# An antibody Fv against a bacterial DUF1810 protein

Our starting design was an antibody Fv, modelled with both chains resting against a patch of helices and loops on a bacterial DUF1810 domain-containing protein.

Target: MWYEKIYMVDYKLQRFLDAQQGVYNQALAEVKNGKKYSHWIWYIFPQLKGLGMSYNSQYYGICGKEEAEAYLAHPILGVRLREITTVFLQLKGKTAVDVFGGLDAMKVLSCMTLFNEVASDDLFQKVIDLYFQGRLDETTKKILNKY

Starting design: VH: DVQLQESGPSLVKPSQTLSLTCSVTGDSITRQFWSWIRKFPGNRLEYMGFVFSKGITFYNPSLKSRISITRDTSKNQYYLDLNSVTTEDTATYYCANIPGDYWGQGTLVTVSA VL: DIVLTQSPATLSVTPGNSVSLSCRASQSVSNYLHWYQQKSHESPRLLIKYASERLSGIPSRFSGSGSGTDFTLSINSVETEDFGMYFCQQVLTMLLTFGGGTKLEIK

Co-folded model of the target and the binder:
Amino acid sequence: MWYEKIYMVDYKLQRFLDAQQGVYNQALAEVKNGKKYSHWIWYIFPQLKGLGMSYNSQYYGICGKEEAEAYLAHPILGVRLREITTVFLQLKGKTAVDVFGGLDAMKVLSCMTLFNEVASDDLFQKVIDLYFQGRLDETTKKILNKY
Amino acid sequence: DVQLQESGPSLVKPSQTLSLTCSVTGDSITRQFWSWIRKFPGNRLEYMGFVFSKGITFYNPSLKSRISITRDTSKNQYYLDLNSVTTEDTATYYCANIPGDYWGQGTLVTVSA
Amino acid sequence: DIVLTQSPATLSVTPGNSVSLSCRASQSVSNYLHWYQQKSHESPRLLIKYASERLSGIPSRFSGSGSGTDFTLSINSVETEDFGMYFCQQVLTMLLTFGGGTKLEIK
Repeated sequence: MWYEKIYMVDYKLQRFLDAQQGVYNQALAEVKNGKKYSHWIWYIFPQLKGLGMSYNSQYYGICGKEEAEAYLAHPILGVRLREITTVFLQLKGKTAVDVFGGLDAMKVLSCMTLFNEVASDDLFQKVIDLYFQGRLDETTKKILNKY
Repeated sequence: DVQLQESGPSLVKPSQTLSLTCSVTGDSITRQFWSWIRKFPGNRLEYMGFVFSKGITFYNPSLKSRISITRDTSKNQYYLDLNSVTTEDTATYYCANIPGDYWGQGTLVTVSA
Repeated sequence: DIVLTQSPATLSVTPGNSVSLSCRASQSVSNYLHWYQQKSHESPRLLIKYASERLSGIPSRFSGSGSGTDFTLSINSVETEDFGMYFCQQVLTMLLTFGGGTKLEIK
């Protein structure tokens, strides 16, 4: 019974692996160079479901704390998110808007807020503190608290 | 430079628990996913499971109630316990990281009376 | 479970010739497939990750190709040090699975 639940969550996470195939290395390089040029925000910096109405916001929306926990515990997805977040944290002389643009910077904040709620370390909080003056995405927090 | 080394008994009796240690040097075990893999006679590889941050684990369903993977961050070690072994558990046991660029040298464990 | 079928089971080759090793997945794994080499009495050595990304220090005579269900490891001009077992591994699912292996041996 519990391993069936694990398989269903693992199967659902495959949408991120599929979308990141051939794209993750490009996304990492763009962030490392200080500017996002390509369209990848939803499946590289995932956000909680319910924040947007677009196809991508709905399809790649994280469905709650359990899926966010599984994402971070995934040996590819979790490693990738921590890697690209660390690269972003290490940039010098850039704002989040400089790197991602206005709309996508807000999506990064939503992502950092979501994963900070389930992380065992402070990587995501460090990004919030450095780039967003410690201000969380309150809409994300509100939706998570309804679960 | 990251190095992994398996240690433990080379002979275990049926119905006992197989217990192995992986000692990691050159990096902290808190930073990666750490796994156990075994190779049976006949060259078949089986992924057994992994441990990650704060002791989060994943186990191969075929081993589910028999396997336990734990860690001790103060010793920079992680462990395999495989309960109720039979002769079918005879294999070379490896510790490795994910994605698999660091492996121990392997230790042969024979299960026989 | 995702089953990986490697063929042939044994491949005999004269050093200097080129070979291709096949791995087929029971369902699509996108590019989430790795290749390992294991020589006698050694640990597995990761050669190729994500179908085609050669690791640093791996000779350029090794290359990987394919995506989805069909994958190939190619070795141009096999050298005597290349003989041994070759395994594919899918990493799409948390239950990582290995192929049955191909033994590369001297003809």

Every structure here was computed, and every verdict on binding came from those structures, never from an experiment. Binder residues carry H: or L: for the heavy or light chain, numbered sequentially along each, and residues without a prefix belong to the target.

The heavy chain gathered H:F33, H:F50, H:F52 and H:I56 around the stretch from A73 to P75, while H:S53 hydrogen-bonded to S120. The light chain covered L17 and I76, with hydrogen bonds to D10, D18, Q21 and R80 among its polar contacts. We will compare each mutant with the template, meaning the best design up to that point.

## 1. L:T93N

For the L:T93N mutant, the predicted strength of binding shrank sharply. The threonine, in CDR-L3, had only grazed D10 and Q14, yet with asparagine the Fv could not be placed reliably. Such light contacts do not explain the loss; perhaps the branched threonine helped shape the loop.

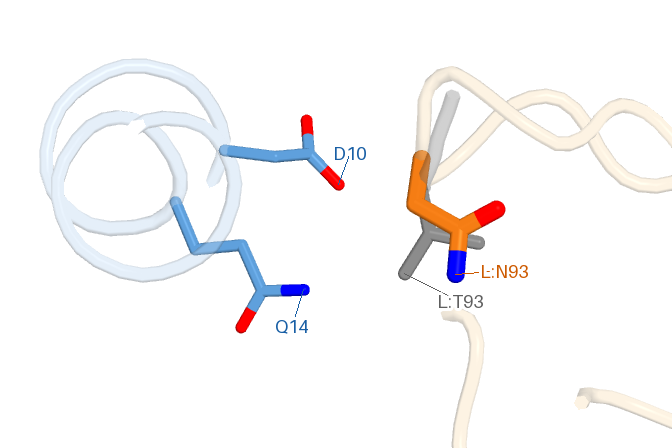
L:T93N near D10 and Q14, with the old side chain in gray, the new one in orange and target residues in blue. These views use one predicted model apiece and draw its polar contacts as dashes; only those that persist from model to model count as bonds in the text.

## 2. H:F52L

Mutant H:F52L showed greatly diminished binding in the prediction. The CDR-H2 phenylalanine had rested against helical A73, and leucine gave no dependable complex. An alanine offers little surface of its own, so a broad ring may have covered that spot better.

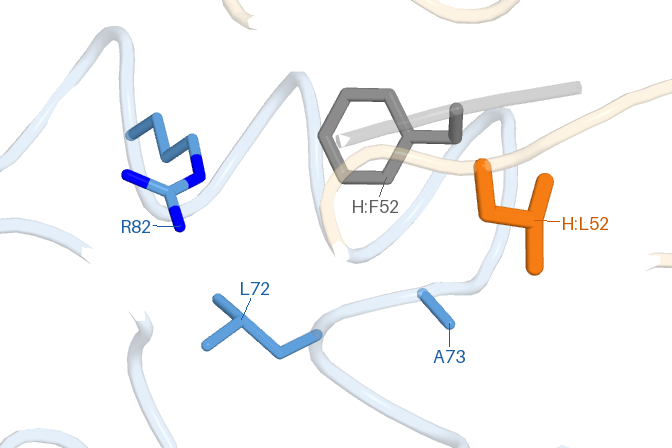
H:F52L with target residues L72, A73 and R82.

## 3. L:Y50G

When L:Y50G was engineered in, the target was predicted to find the binder a looser partner. This CDR-L2 tyrosine had merely brushed I76 and R80, but without it the binding position became uncertain. Glycine presumably left a gap and made the loop more flexible.

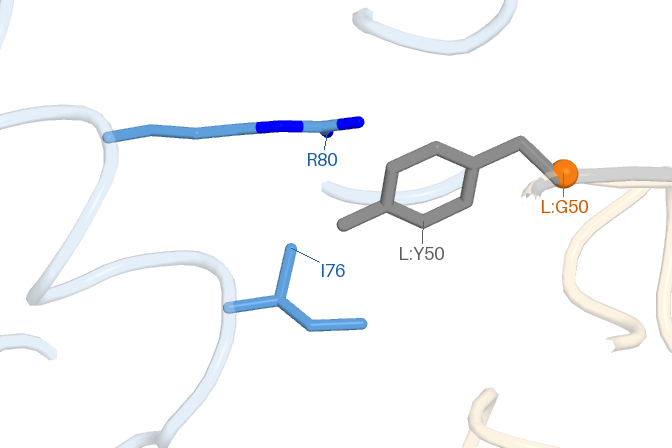
L:Y50G laid onto the template's pose, beside I76 and R80.

## 4. L:T93Y

Following L:T93Y, predicted binding was much reduced. A large ring replaced the threonine at the fringe of D10 and Q14, and no convincing arrangement emerged. Like asparagine, tyrosine lacks threonine's branch next to the backbone, which fitted the idea of a structural role.

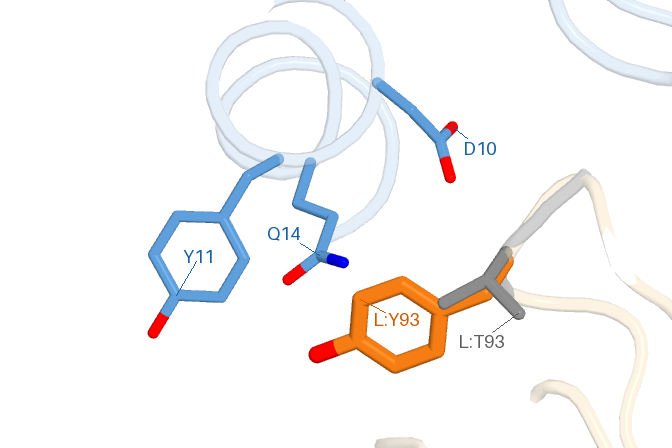
L:T93Y laid onto the template's pose, near D10, Y11 and Q14.

## 5. L:Y32L

Modeling suggested that, upon L:Y32L, the binder lost much of its affinity. The CDR-L1 tyrosine had lain against L17 and I76 while hydrogen-bonding to R80 and the L17 backbone. Leucine kept the hydrophobic character but had neither the reach nor the hydroxyl, which probably explains why no stable placement was found.

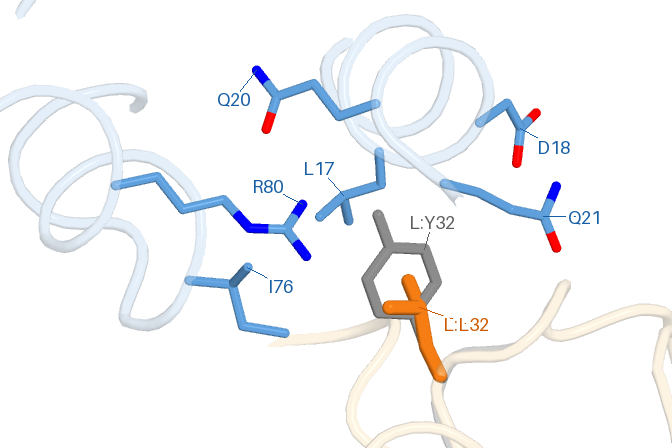
L:Y32L laid onto the template's pose, among L17, D18, Q20, Q21, I76 and R80.

## 6. L:T93E

What L:T93E did to predicted binding was reduce it severely. The threonine's faint contact with D10 and Q14 gave way to an unresolved interface. A negative charge near D10 might have contributed, but two neutral replacements had fared badly too, so losing threonine itself was the simpler explanation.

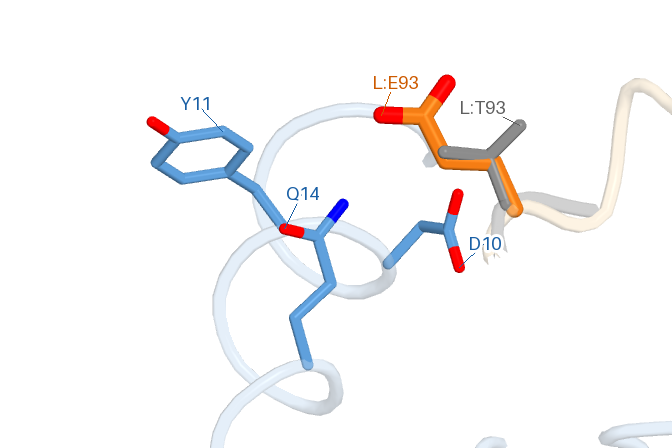
L:T93E laid onto the template's pose, near D10, Y11 and Q14.

## 7. L:M94H

For the L:M94H mutant, the computed strength of binding fell steeply. This CDR-L3 methionine had touched the loop residues D10, H74 and P75, and its backbone had hydrogen-bonded to D10. With histidine there was no trustworthy pose, suggesting that a rigid, polar ring suited this niche less than an aliphatic chain did.

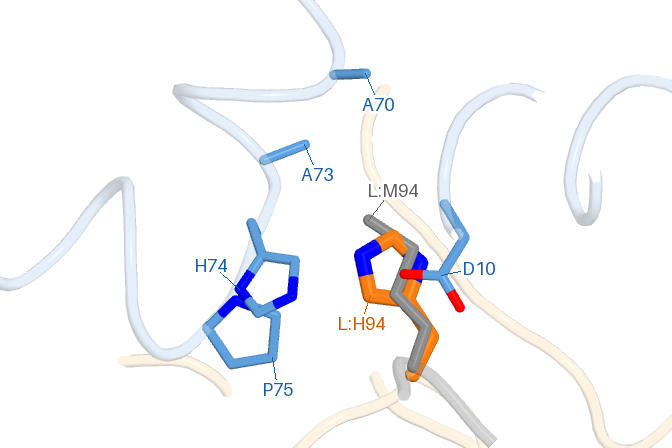
L:M94H laid onto the template's pose, with D10, A70, A73, H74 and P75.

## 8. H:F50V

In mutant H:F50V, modelled binding was heavily diminished. The CDR-H2 phenylalanine had leaned on P75, and the valine mutant found no definite seat on the target. Aromatic faces pair well with proline rings, and valine was probably too short to substitute.

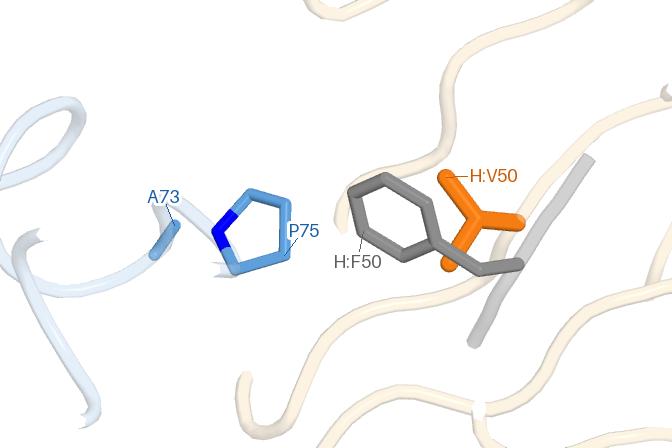
H:F50V with target residues A73 and P75.

## 9. H:I56K

With H:I56K built in, the binder was expected to be a far looser partner. The isoleucine, also in CDR-H2, had sat against A73, whereas lysine left the docking unsettled. A compact hydrophobic group seemed to suit this helix surface better than a long, charged one.

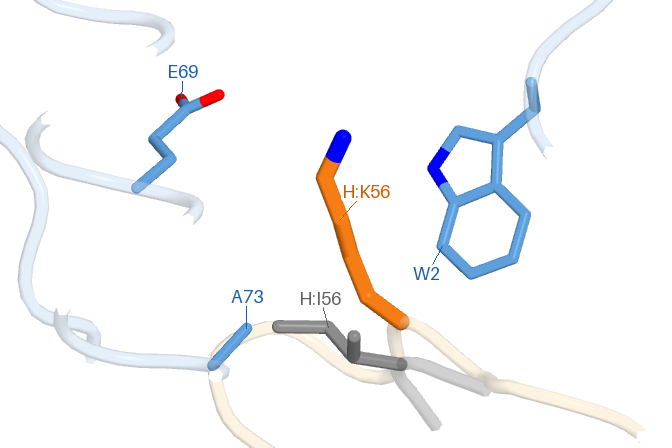
H:I56K with target residues W2, E69 and A73.

## 10. L:M94L

Following L:M94L, predicted binding was enhanced. Leucine kept the backbone hydrogen bond to D10 and the contacts with D10 and P75, although it let go of H74. Elsewhere, L:S30 came to rest against Q21. Leucine is nonpolar like methionine but less flexible, so it may have filled the niche at a lower cost in lost motion. This mutant became the template.

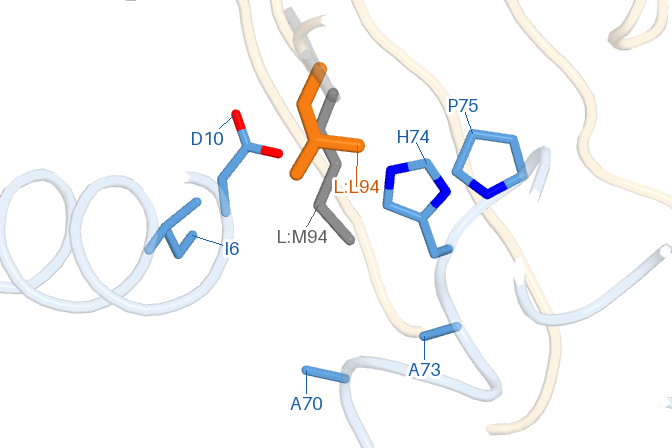
L:M94L with target residues I6, D10, A70, A73, H74 and P75.

## 11. L:L92V

Modeling suggested that, upon L:L92V, the binder gained affinity. Valine preserved the leucine's contacts with helical Q14 and L17 and added a backbone hydrogen bond to H74, perhaps because the shorter side chain let CDR-L3 settle closer. L:S28 also gained a backbone hydrogen bond to Q14.

On the heavy chain, H:F52 traded A73 for R82 and H:I56 reached L72, while H:K54 left S120 and H:P61 left Y7. The template now carried both L:M94L and L:L92V.

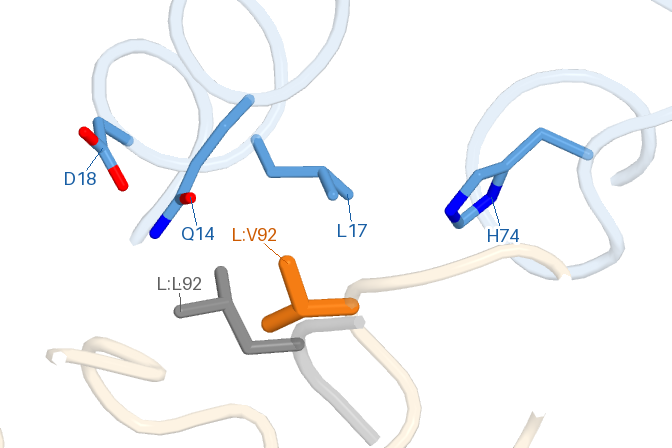
L:L92V with target residues Q14, L17, D18 and H74.

## 12. H:I56F

The effect of H:I56F on computed binding was to reduce it greatly. Isoleucine had covered L72 and A73, but the ring lay against E69 and A70 instead. H:F33 lost V79 and H:F52 lost R82, although L:Y50 gained I76 and the L:V91 backbone bonded to H74. Taken with the lysine result, this suggested that the position needed compactness as well as hydrophobicity.

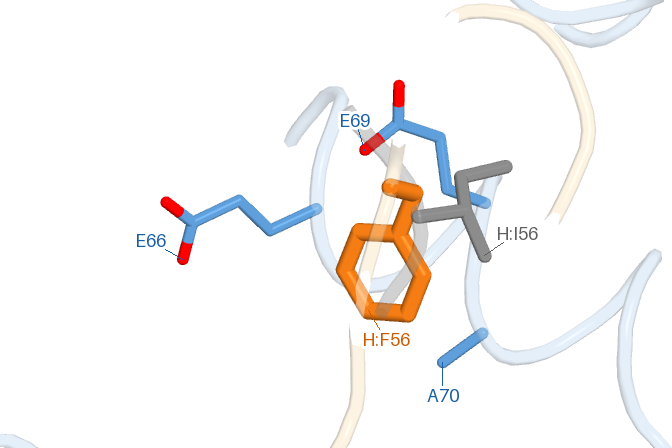
H:I56F near E66, E69 and A70, with the old binder laid onto the new pose.

## 13. L:Y32F

For the L:Y32F mutant, the predicted strength of binding dropped dramatically. Tyrosine had been nestled among L17, I76 and R80, hydrogen-bonding to R80 and the L17 backbone. Phenylalanine removed only the hydroxyl, yet no reliable complex remained. Since leucine had also fared badly, those hydrogen bonds appeared to be central.

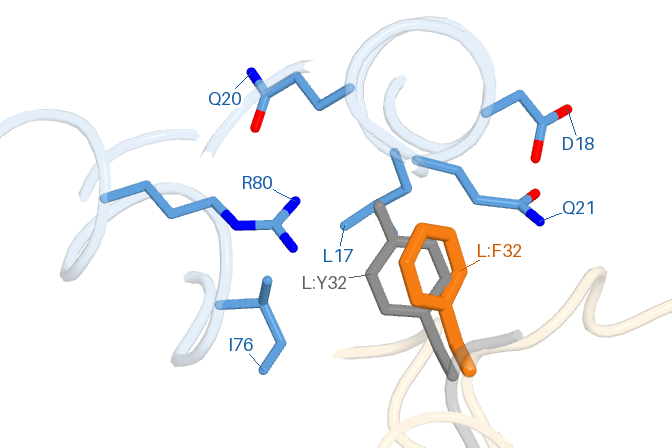
L:Y32F laid onto the template's pose, among L17, D18, Q20, Q21, I76 and R80.

## 14. L:L96V

Mutant L:L96V had diminished binding in the model. Neither side chain at this CDR-L3 position touched the target consistently, but the Fv shifted. L:S30, L:N31 and L:Y32 gained contacts with Q21, while the links from H:F52 to R82, H:I56 to L72 and L:S28 to Q14 disappeared. The leucine may have supported the binding surface from behind.

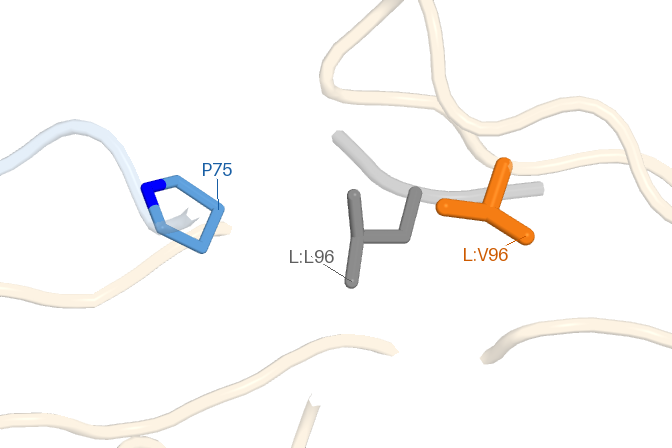
L:L96V with target residue P75.

## 15. H:S53G

Once H:S53G was introduced, the target was predicted to hold the binder more loosely. The CDR-H2 serine had hydrogen-bonded to the loop residue S120, whereas glycine made no lasting contact, and H:I56 also slipped off L72. That small polar tether probably steadied this edge of the interface.

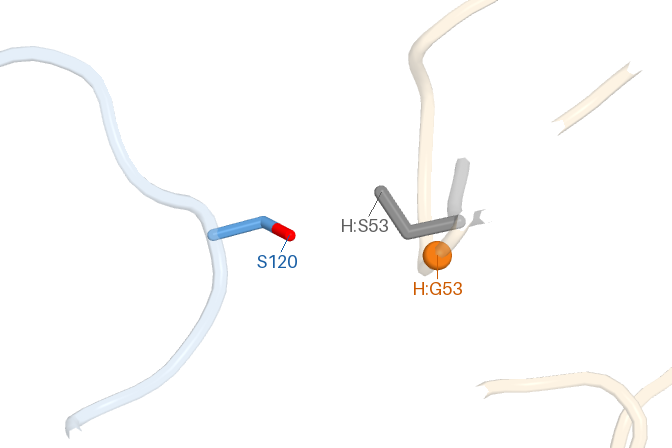
H:S53G with target residue S120.

## 16. H:F33M

Following H:F33M, modelled binding was enhanced. The CDR-H1 phenylalanine had spanned A73, H74, P75 and V79; methionine kept only P75, and the pose moved. H:F50 picked up A73, H:F52 gained L72 and the H:T30 backbone bonded to S120, while H:F52 gave up R82 and H:I56 left L72 and A73.

Why did less contact help? Possibly the slimmer, flexible chain allowed its neighbours to seat better. This mutation joined the template.

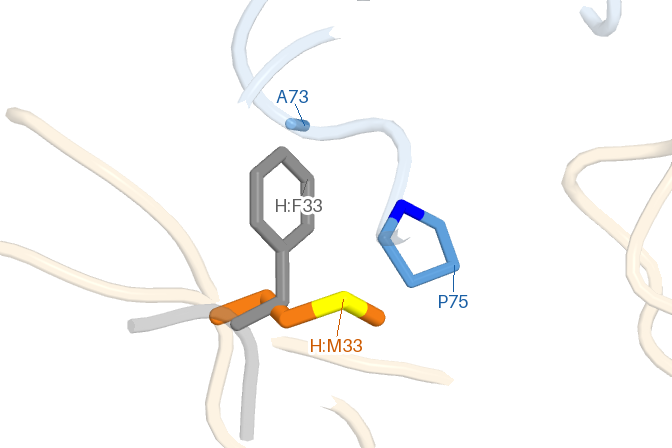
H:F33M near A73 and P75, with the old binder laid onto the new pose.

## 17. L:Y50R

Modeling suggested that, upon L:Y50R, the binder lost a great deal of affinity. In this template the tyrosine lay against I76, and arginine yielded no credible placement. Positive charge near R80 may have hurt, and, as with glycine, the aromatic cover for I76 was gone.

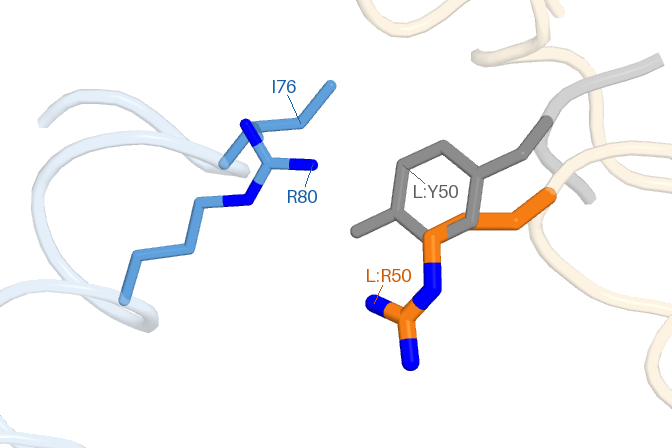
L:Y50R beside target residues I76 and R80.

## The final design

The best design overall combined L:M94L, L:L92V and H:F33M. It was predicted to bind far better than the starting Fv, although its modelled interface was only moderately certain.

Final design: VH: DVQLQESGPSLVKPSQTLSLTCSVTGDSITRQMWSWIRKFPGNRLEYMGFVFSKGITFYNPSLKSRISITRDTSKNQYYLDLNSVTTEDTATYYCANIPGDYWGQGTLVTVSA VL: DIVLTQSPATLSVTPGNSVSLSCRASQSVSNYLHWYQQKSHESPRLLIKYASERLSGIPSRFSGSGSGTDFTLSINSVETEDFGMYFCQQVVTLLLTFGGGTKLEIK

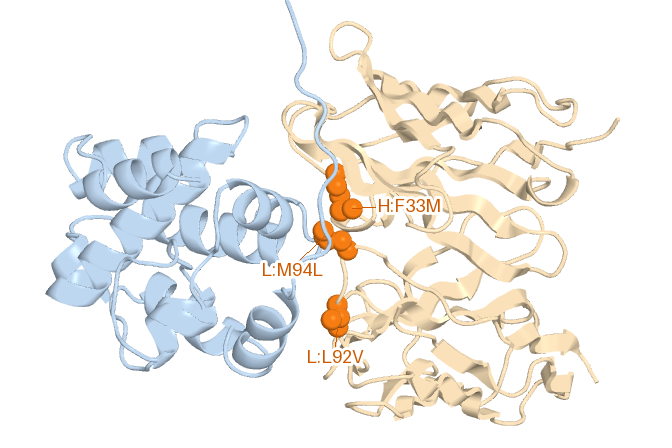
The final complex, with the target in pale blue, the binder in pale orange and the side chains that differ from the start as orange spheres.

## What this target wanted

The predictions favored hydrophobic cover over L17 and the stretch from L72 to I76, held in place by hydrogen bonds. On the light chain, that meant tyrosine at L:32, bonding to R80 and the L17 backbone, and another at L:50 against I76. In CDR-L3 they favored valine at L:92 and leucine at L:94, whose backbones bonded to H74 and D10 respectively, with L:T93 and L:L96 retained as likely supports.

On the heavy chain, they favored phenylalanines at H:50 and H:52 over L72 and A73, a flexible methionine at H:33 against P75, a compact isoleucine at H:56 and a serine at H:53 to reach S120.

The changes to avoid, by these predictions, were removing the L:Y32 hydroxyl, shrinking the CDR-H2 aromatics, placing rings at H:56 or L:94, putting glycine at H:53 or L:50, and adding charge at H:56, L:50 or L:93. Every predicted gain came from exchanging one hydrophobic side chain for another that was somewhat more compact or slimmer, but similar swaps hurt elsewhere, so the fit had to be judged position by position.